Mutating a minibinder against an LprI-like protein

The target is a lysozyme inhibitor LprI-like N-terminal domain-containing protein from Caballeronia glebae; the sequence may represent just one domain. The site is largely helical, with aliphatic and aromatic side chains lying among charged ones. All the structures and binding effects described here are computational predictions, and none has been measured.

Target sequence: MFKMTIACIFVSCFLSGWASAASMCSSSITKNLESCAKSNFELADQGLNKRYREVASRLSEGDRSLLVAAQREWVRHKERTCQEAYESALPGQEAEIDRWTCLDQMTRTRTSELNYIDSGMGGDGFFRAVDIISRYYEHGDRNRFISKLVADSTRDESRDWQEYVRDTCILSARQTHEEENTCIARQQFYRY

Starting binder, 64 residues: MTDEEKLREFVEKLKADDSPMLKDFKDFTEEDFKKVAEFLLKNGLPLTKQFFIAAAREYIREKQ

Predicted structure:
């Protein structure tokens, strides 16, 4: 019984008139939505930790050290970012929902990045977005769009962000042979 | 859902979103939100916050 591990896709909880955690998802009660968002994050976190261990097991010692450093830096960046999301929602009662949602989204994004580092495939929508957005706004010049994303990343004064991007992109360049600026741009794109 | 309904729902979610990453768009009119969201949909890009922000930042630069 009991981990009320719930997909928030339909916030439907049940059953004995009042809400269990699952039936909390079917009401408009803020606390039920918060619990659902927290559960989504916890599932994403378990998935990231599993993927992280799998990727780490396949890396050389030097590349594993980069992964370890990048992951620690990413955790600090995630915590800072999602604390800001919490504070920006205050004094609203949805602040905790926003924090859990931020954590969930960033965690799923990091898992996808680890999949990309490991396989060089599944860059998802980033490369498609580069093609389409640069075609419309940059006269087809992919490098101009990439450079704008890199410039946006570089202007960020957060030490946690800068350390994360540096270390994860050194690792990604080693694993996938991509240019570091392409990696930096991808990190900035998904930072949104 | 129809495309019109998808766009309306997405724009409503964006306007209610308190994320710091959306603060650059607090002065967007309804039309600004719709134009960027329609761009995503028309081009088969996901209607998500991440893709909206990337396109919206280019949209702002084009207007200037």
């Amino acid at each position: 019984m009991f981990k009320m591990t719930i997909a928030c896709i339909f916030v439907s909880c049940f059953l004995s008139g009042w809400a269990s955690a699952a039936s909390m998802c079917s009401s408009s009660i803020t606390k039920n939505l918060e619990s659902c968002a927290k559960s989504n994050f916890e599932l994403a976190d378990q998935g990231l930790n599993k993927r992280y261990r799998e990727v780490a097991s396949r890396l050389s010692e030097g590349d594993r050290s980069l992964l370890v450093a990048a992951q620690r830096e990413w955790v600090r960046h995630k915590e800072r970012t999602c604390q800001e999301a919490y504070e920006s929602a205050l004094p609203g009662q949805e602040a905790e929902i926003d924090r859990w949602t931020c954590l969930d989204q960033m965690t799923r994004t990091r898992t996808s990045e680890l999949n990309y580092i490991d396989s060089g495939m599944g860059g998802d929508g980033f490369f498609r977005a580069v093609d389409i957005i640069s075609r419309y706004y940059e006269h087809g010049d992919r490098n101009r769009f990439i450079s704008k994303l890199v410039a946006d990343s570089t202007r960020d004064e957060s030490r946690d962000w800068q350390e994360y991007v540096r270390d994860t992109c050194i690792l990604s360049a080693r694993q996938t042979h991509e240019e570091e600026n392409t990696c930096i741009a991808r990190q900035q794109f998904y930072r949104y | 859902m129809t495309d019109e309904e998808k766009l309306r729902e997405f724009v409503e979610k964006l306007k209610a979103d308190d994320s710091p990453m959306l603060k650059d768009f607090k002065d967007f009119t309804e039309e600004d939100f719709k134009k960027v969201a329609e761009f995503l949909l028309k081009n088969g890009l996901p209607l998500t916050k991440q893709f909206f922000i990337a396109a919206a930042r280019e949209y702002i630069r084009e207007k200037q």

Each trial is compared with the working design, meaning the best binder up to that point.

1. In the E58K variant, the binder's predicted hold on the target is weaker. Glu58, in binder helix 4, lies against target Ile133, Tyr137 and Phe145 and forms a salt bridge with Lys148, though it is also near Glu138. With lysine, the binder has no reliable placement. Turning that ion pair into a repulsion is a plausible cause. Glu58 stays.

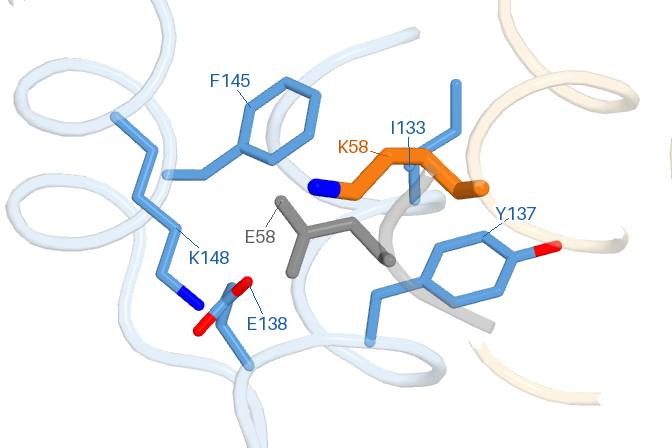
E58K beside target Ile133, Tyr137, Glu138, Phe145 and Lys148, with the old side chain gray, the new one orange and target residues blue. Each close-up shows one of several predicted models, with close polar atoms joined by dashes; only those that persist from model to model count as bonds in the text.

2. When A54K is introduced, the modelled complex is weaker. Ala54, also in helix 4, rests on target Phe189, and the variant's position on the target is uncertain. I suspect there is too little room for a long, charged side chain against that ring. We keep alanine.

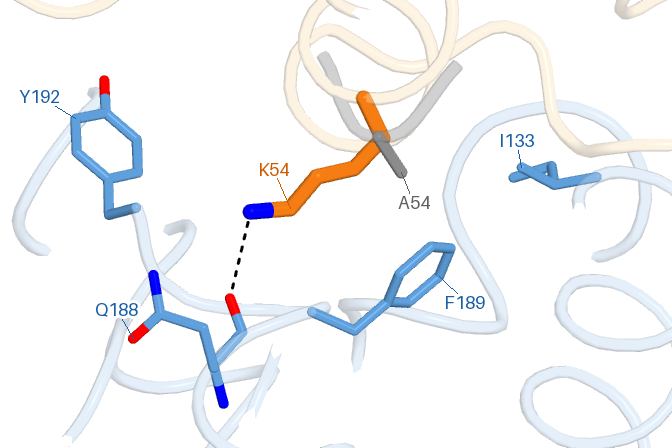
A54K with target Ile133, Gln188, Phe189 and Tyr192.

3. In the presence of E58D, predicted binding appears diminished, and no dependable arrangement emerges. Aspartate keeps the charge but is one methylene shorter. That suggests Glu58 also needs its length, to lie along the target's hydrophobic residues and still reach Lys148. The mutation is dropped.

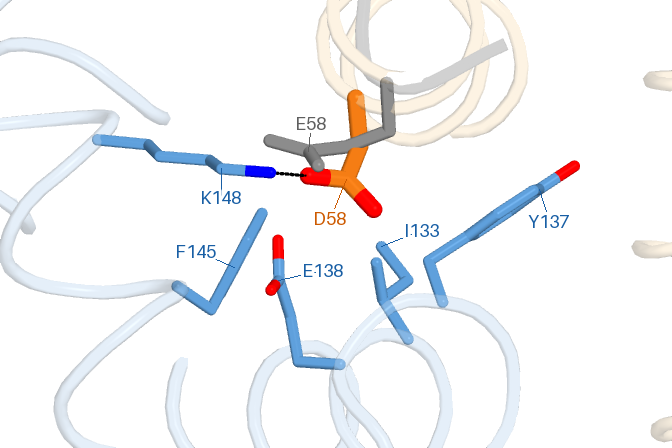
E58D with target Ile133, Tyr137, Glu138, Phe145 and Lys148.

4. Per the model, L45Y probably lowers affinity. Leu45, in the loop before binder helix 4, nestles against target Arg128, Ala129 and Ile132. The tyrosine variant cannot be placed with confidence, perhaps because a large, rigid ring fits this spot less well than a branched aliphatic chain. Leucine remains.

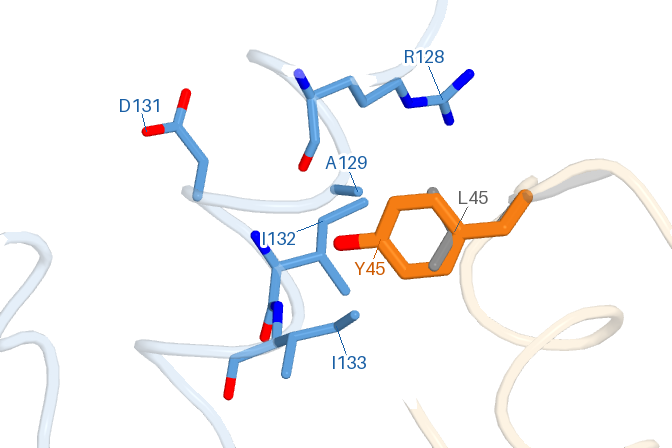
L45Y, laid onto the earlier design's pose, with target Arg128, Ala129, Asp131, Ile132 and Ile133.

5. Y59R is likely, relative to the working design, neutral for predicted binding. Tyr59 in helix 4 only grazes target Tyr137, so there may be little to lose. The variant's placement is uncertain, however, so we cannot say what arginine does there. The working design is unchanged.

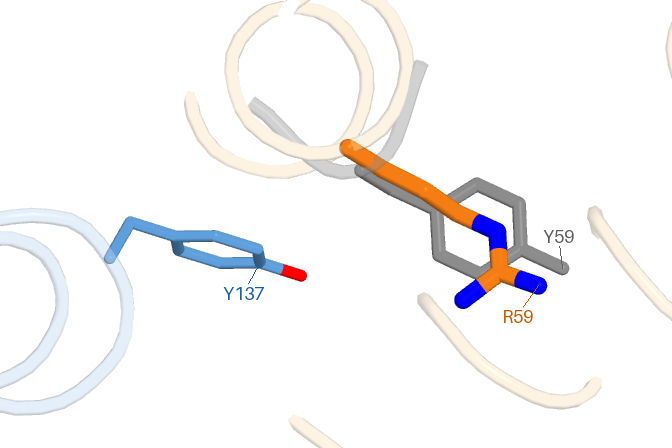
Y59R beside target Tyr137.

6. P20D yields a binder predicted to be tighter. Pro20, in a binder loop, brushes target Glu84, Ala85 and Ser88, whereas Asp20 makes no consistent contact. Elsewhere, binder Asp18 is no longer close to target Asp98. Relief of that repulsion could help, as could a freer loop, but the new side chain offers no direct explanation. P20D is carried forward.

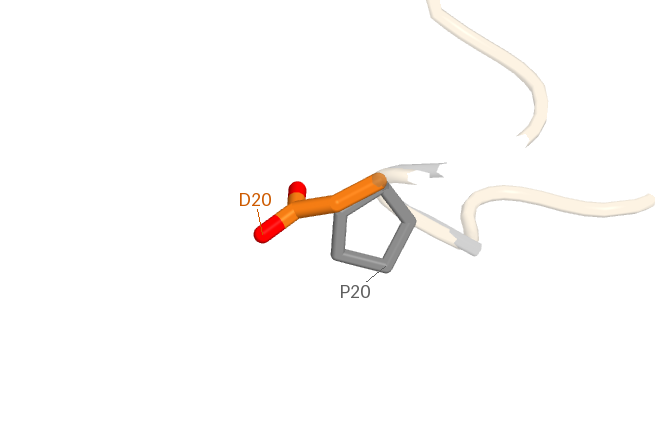
P20D, with the old binder laid onto the new pose and no target residue near enough to draw.

7. In the M21P variant, the computed hold on the target is much stronger. Position 21, in binder helix 2, meets target Tyr192 as either methionine or proline. The binder shifts, and its Leu45 picks up a contact with target Ala129. Proline may stiffen the start of the helix while still offering a nonpolar face to the tyrosine, seating the whole binder better. It joins the working design.

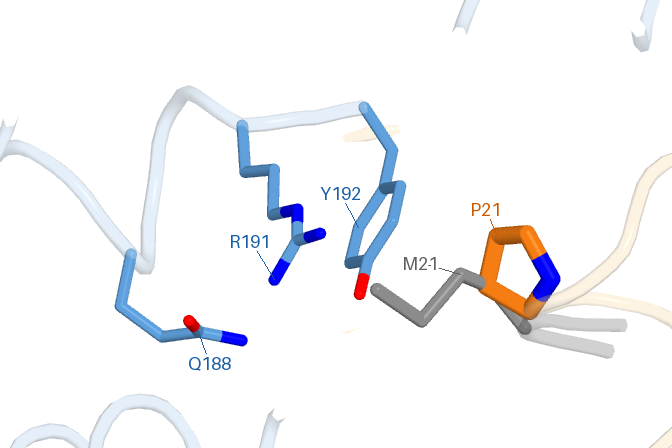
M21P with target Gln188, Arg191 and Tyr192.

8. When D18R is introduced, the predicted complex is about as tight as before. Asp18, in the binder loop, skims target Ser88, and arginine makes a hydrogen bond to that serine's backbone. Such a peripheral bond probably gains little over bonding to water. The mutation is not adopted here.

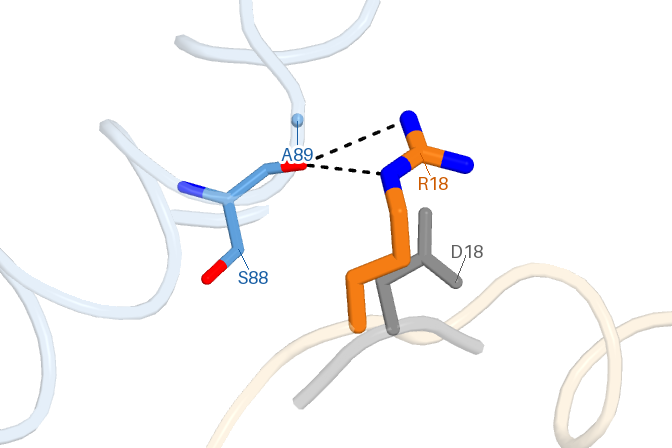
D18R with target Ser88 and Ala89.

9. With P21W, L45E, F51L and A55F together, predicted binding appears greatly diminished. Beforehand, Pro21 touches target Tyr192; Leu45 covers Arg128, Ala129 and Ile132; Phe51 sits on Gly125, Ala129 and Phe189; and Ala55 lightly meets Ile133 and Tyr137. Afterwards, no convincing complex forms. A charge at 45 and extra bulk at 21 and 55 are all suspects, but their effects cannot be separated. All four are discarded.

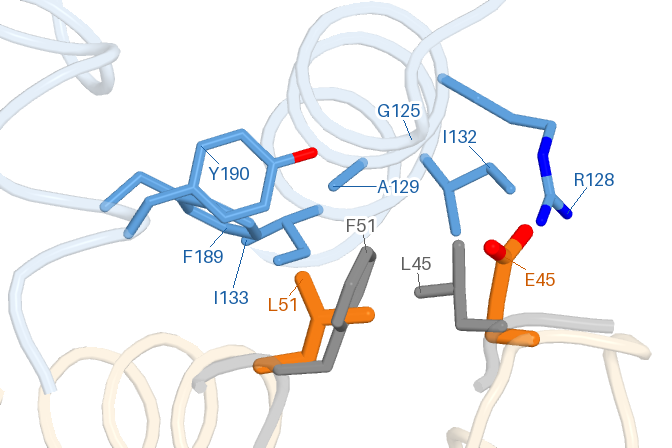
F51L and L45E, laid onto the earlier design's pose, with target Gly125, Arg128, Ala129, Ile132, Ile133, Phe189 and Tyr190.

10. Per the model, combining F39V, K49N, Q50R and F51M probably lowers affinity sharply. Phe39 in binder helix 3 spans target Ile132, Ile133, Tyr136 and Tyr137, while valine reaches only Tyr136. Asn49 loses the lysine's faint contact with target Tyr192, and Met51 keeps Ala129 and Phe189 but loses Gly125. Arg50 retains the glutamine's contacts and adds a hydrogen bond to target Thr109. The binder also shifts. Reduced hydrophobic cover at 39 is my leading suspect, though it is not isolated. None is kept.

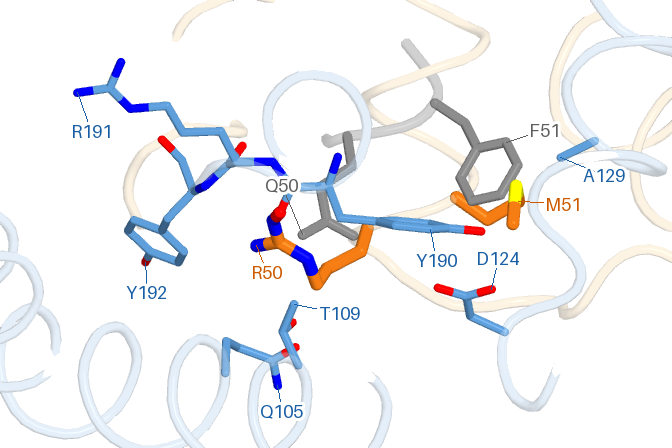
Q50R and F51M with target Gln105, Thr109, Asp124, Ala129, Tyr190, Arg191 and Tyr192.

11. F51N is likely, relative to the working design, very detrimental to predicted binding. The helix 4 phenylalanine covers target Gly125, Ala129 and Phe189, and with a small polar amide there the binder finds no well-defined position. In this sequence context, it seems to depend on the ring for its seating. Phe51 stays.

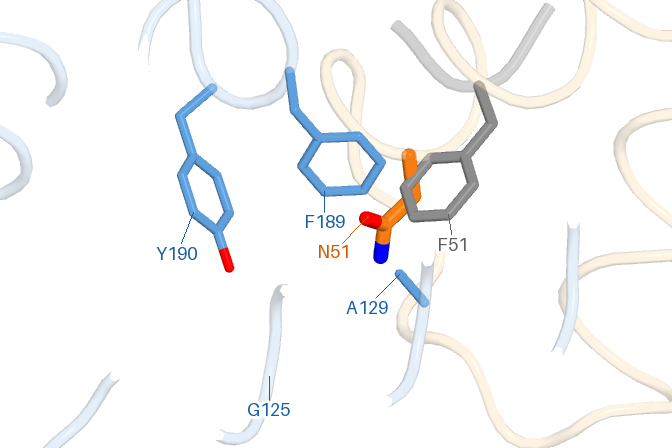
F51N with target Gly125, Ala129, Phe189 and Tyr190.

12. Applying D18R, E30D, F33Y and I53V yields a binder predicted to be tighter. Arg18 just reaches target Ser88 and Leu90. Positions 30 and 33, in binder helix 3, have no lasting target contact before or after. Val53 gives up the isoleucine's contact with target Tyr192, and binder Gln50 loses its packing there too. These contacts do not explain the gain. D18R alone was about neutral, so the other mutations or the combination presumably matter. All four are carried forward.

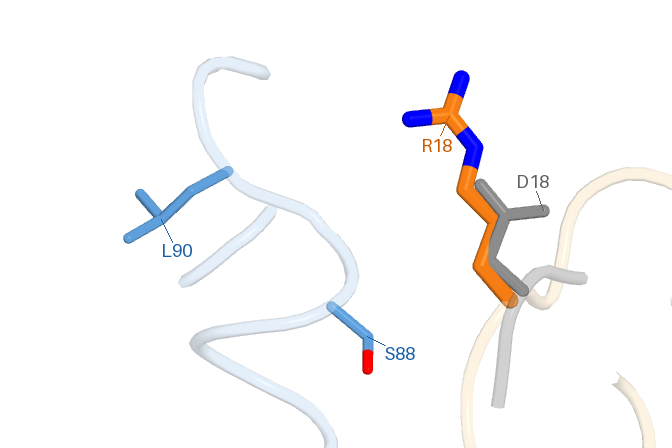
D18R with target Ser88 and Leu90.

13. In the F51N variant of this updated design, the predicted hold on the target is stronger. Where the ring sat on target Gly125, Ala129 and Phe189, asparagine only skirts Ala129, Ile133 and Phe189. Contacts elsewhere rearrange: binder Asp20 makes a backbone hydrogen bond with target Glu84, Leu45 reaches Ile133, and Lys49 bonds to the Tyr192 backbone, while Gln50 loses its bond to the Tyr190 backbone. The outcome is the reverse of trial 11, and only the mutations of trial 12 separate the two backgrounds. They may allow the binder to settle differently once the ring is gone. Asn51 is adopted.

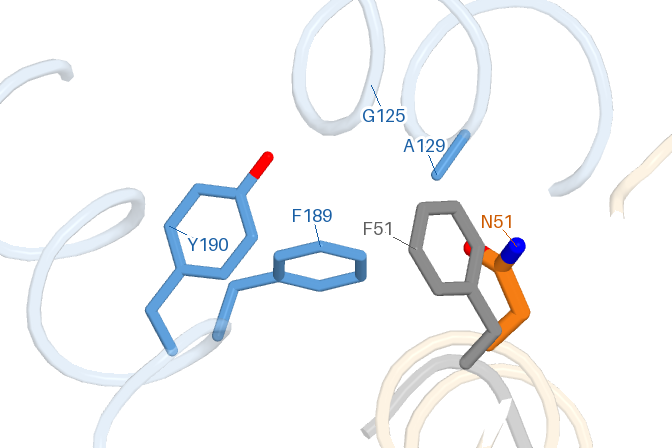
F51N in the updated design, with target Gly125, Ala129, Phe189 and Tyr190.

14. When S19A, N43T, A55L and R61K are introduced, the modelled complex is far weaker. The binder takes up a different pose. Its residue 19 moves from target Ala85 to Cys25 and Thr101, residue 43 from Ile132 to Arg128 and Ala129, and residue 55 from Ile133 to Phe189. Lys61 keeps the arginine's salt bridge with target Asp152 but no longer lies against Lys148. A leucine at 55 might prise helix 4 out of place, but no single mutation can be blamed. The set is rejected.

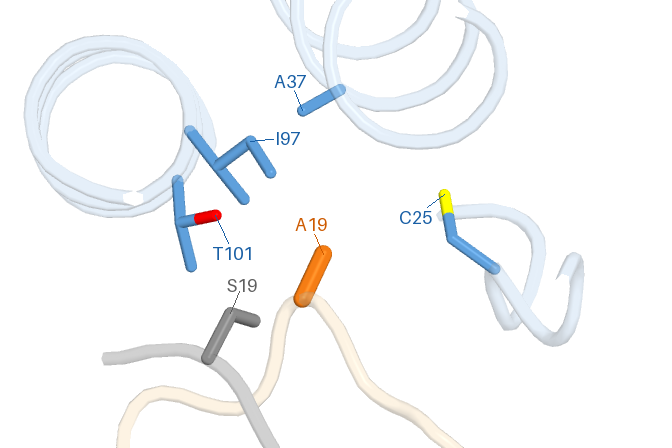
S19A, with the old binder laid onto the new pose, near target Cys25, Ala37, Ile97 and Thr101.

15. In the presence of E58F, predicted binding appears strongly diminished. Phenylalanine still contacts target Ile133, Tyr137, Glu138 and Phe145, and removes the like-charge pairing with Glu138, but it can only lean on Lys148 where glutamate formed a salt bridge. Binder Ser19, Asp20 and Lys49 also lose their contacts with target Ala85, Glu84 and Tyr192, respectively. Taken with trials 1 and 3, this suggests position 58 needs both negative charge and reach. Glu58 is retained.

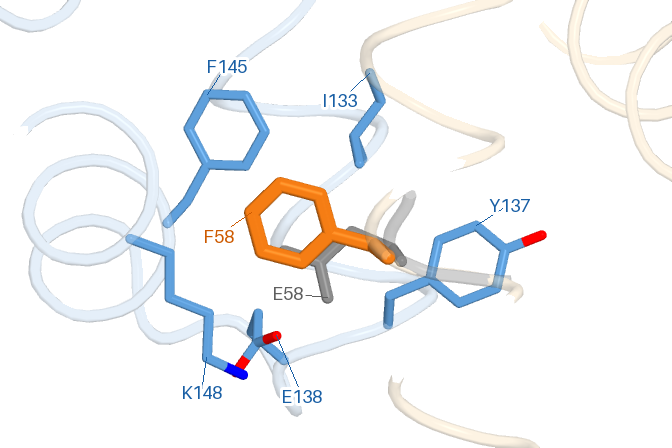
E58F with target Ile133, Tyr137, Glu138, Phe145 and Lys148.

The best design overall comes from trial 13 and carries D18R, P20D, M21P, E30D, F33Y, F51N and I53V. Its interface is modelled with confidence, and its predicted binding is far better than that of the starting binder.

Final sequence: MTDEEKLREFVEKLKADRSDPLKDFKDFTDEDYKKVAEFLLKNGLPLTKQNFVAAAREYIREKQ

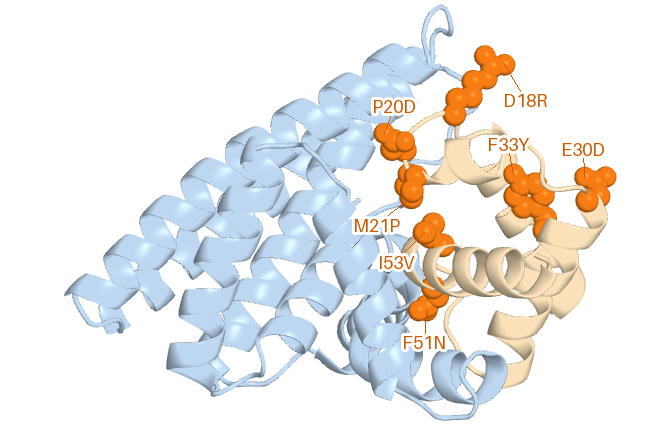
The final complex, with the target pale blue, the binder pale orange and side chains that differ from the start as orange spheres.

The predictions favor a binder that covers the target's hydrophobic patch at Ile132, Ile133, Tyr136 and Tyr137, here using the ring of Phe39 with the aliphatic Leu45 alongside. Helix 4 does best with small residues facing target Phe189 and Ile133, namely Ala54 and Ala55, although the evidence at 39 and 55 comes only from combined mutations. The clearest polar preference is glutamate at 58, paired with target Lys148, while binder Arg61 pairs with Asp152 nearby. Target Tyr192 takes a proline at binder position 21 and backbone hydrogen bonds from Lys49 and Gln50, and target Glu84 engages binder Asp20 and Lys23.

The predictions argue against shortening, neutralizing or reversing the charge of Glu58, and against lysine at 54 or tyrosine at 45. Position 51 has no fixed preference: asparagine is strongly disfavored in one background and favored in another, so it has to be judged together with the rest of the binder.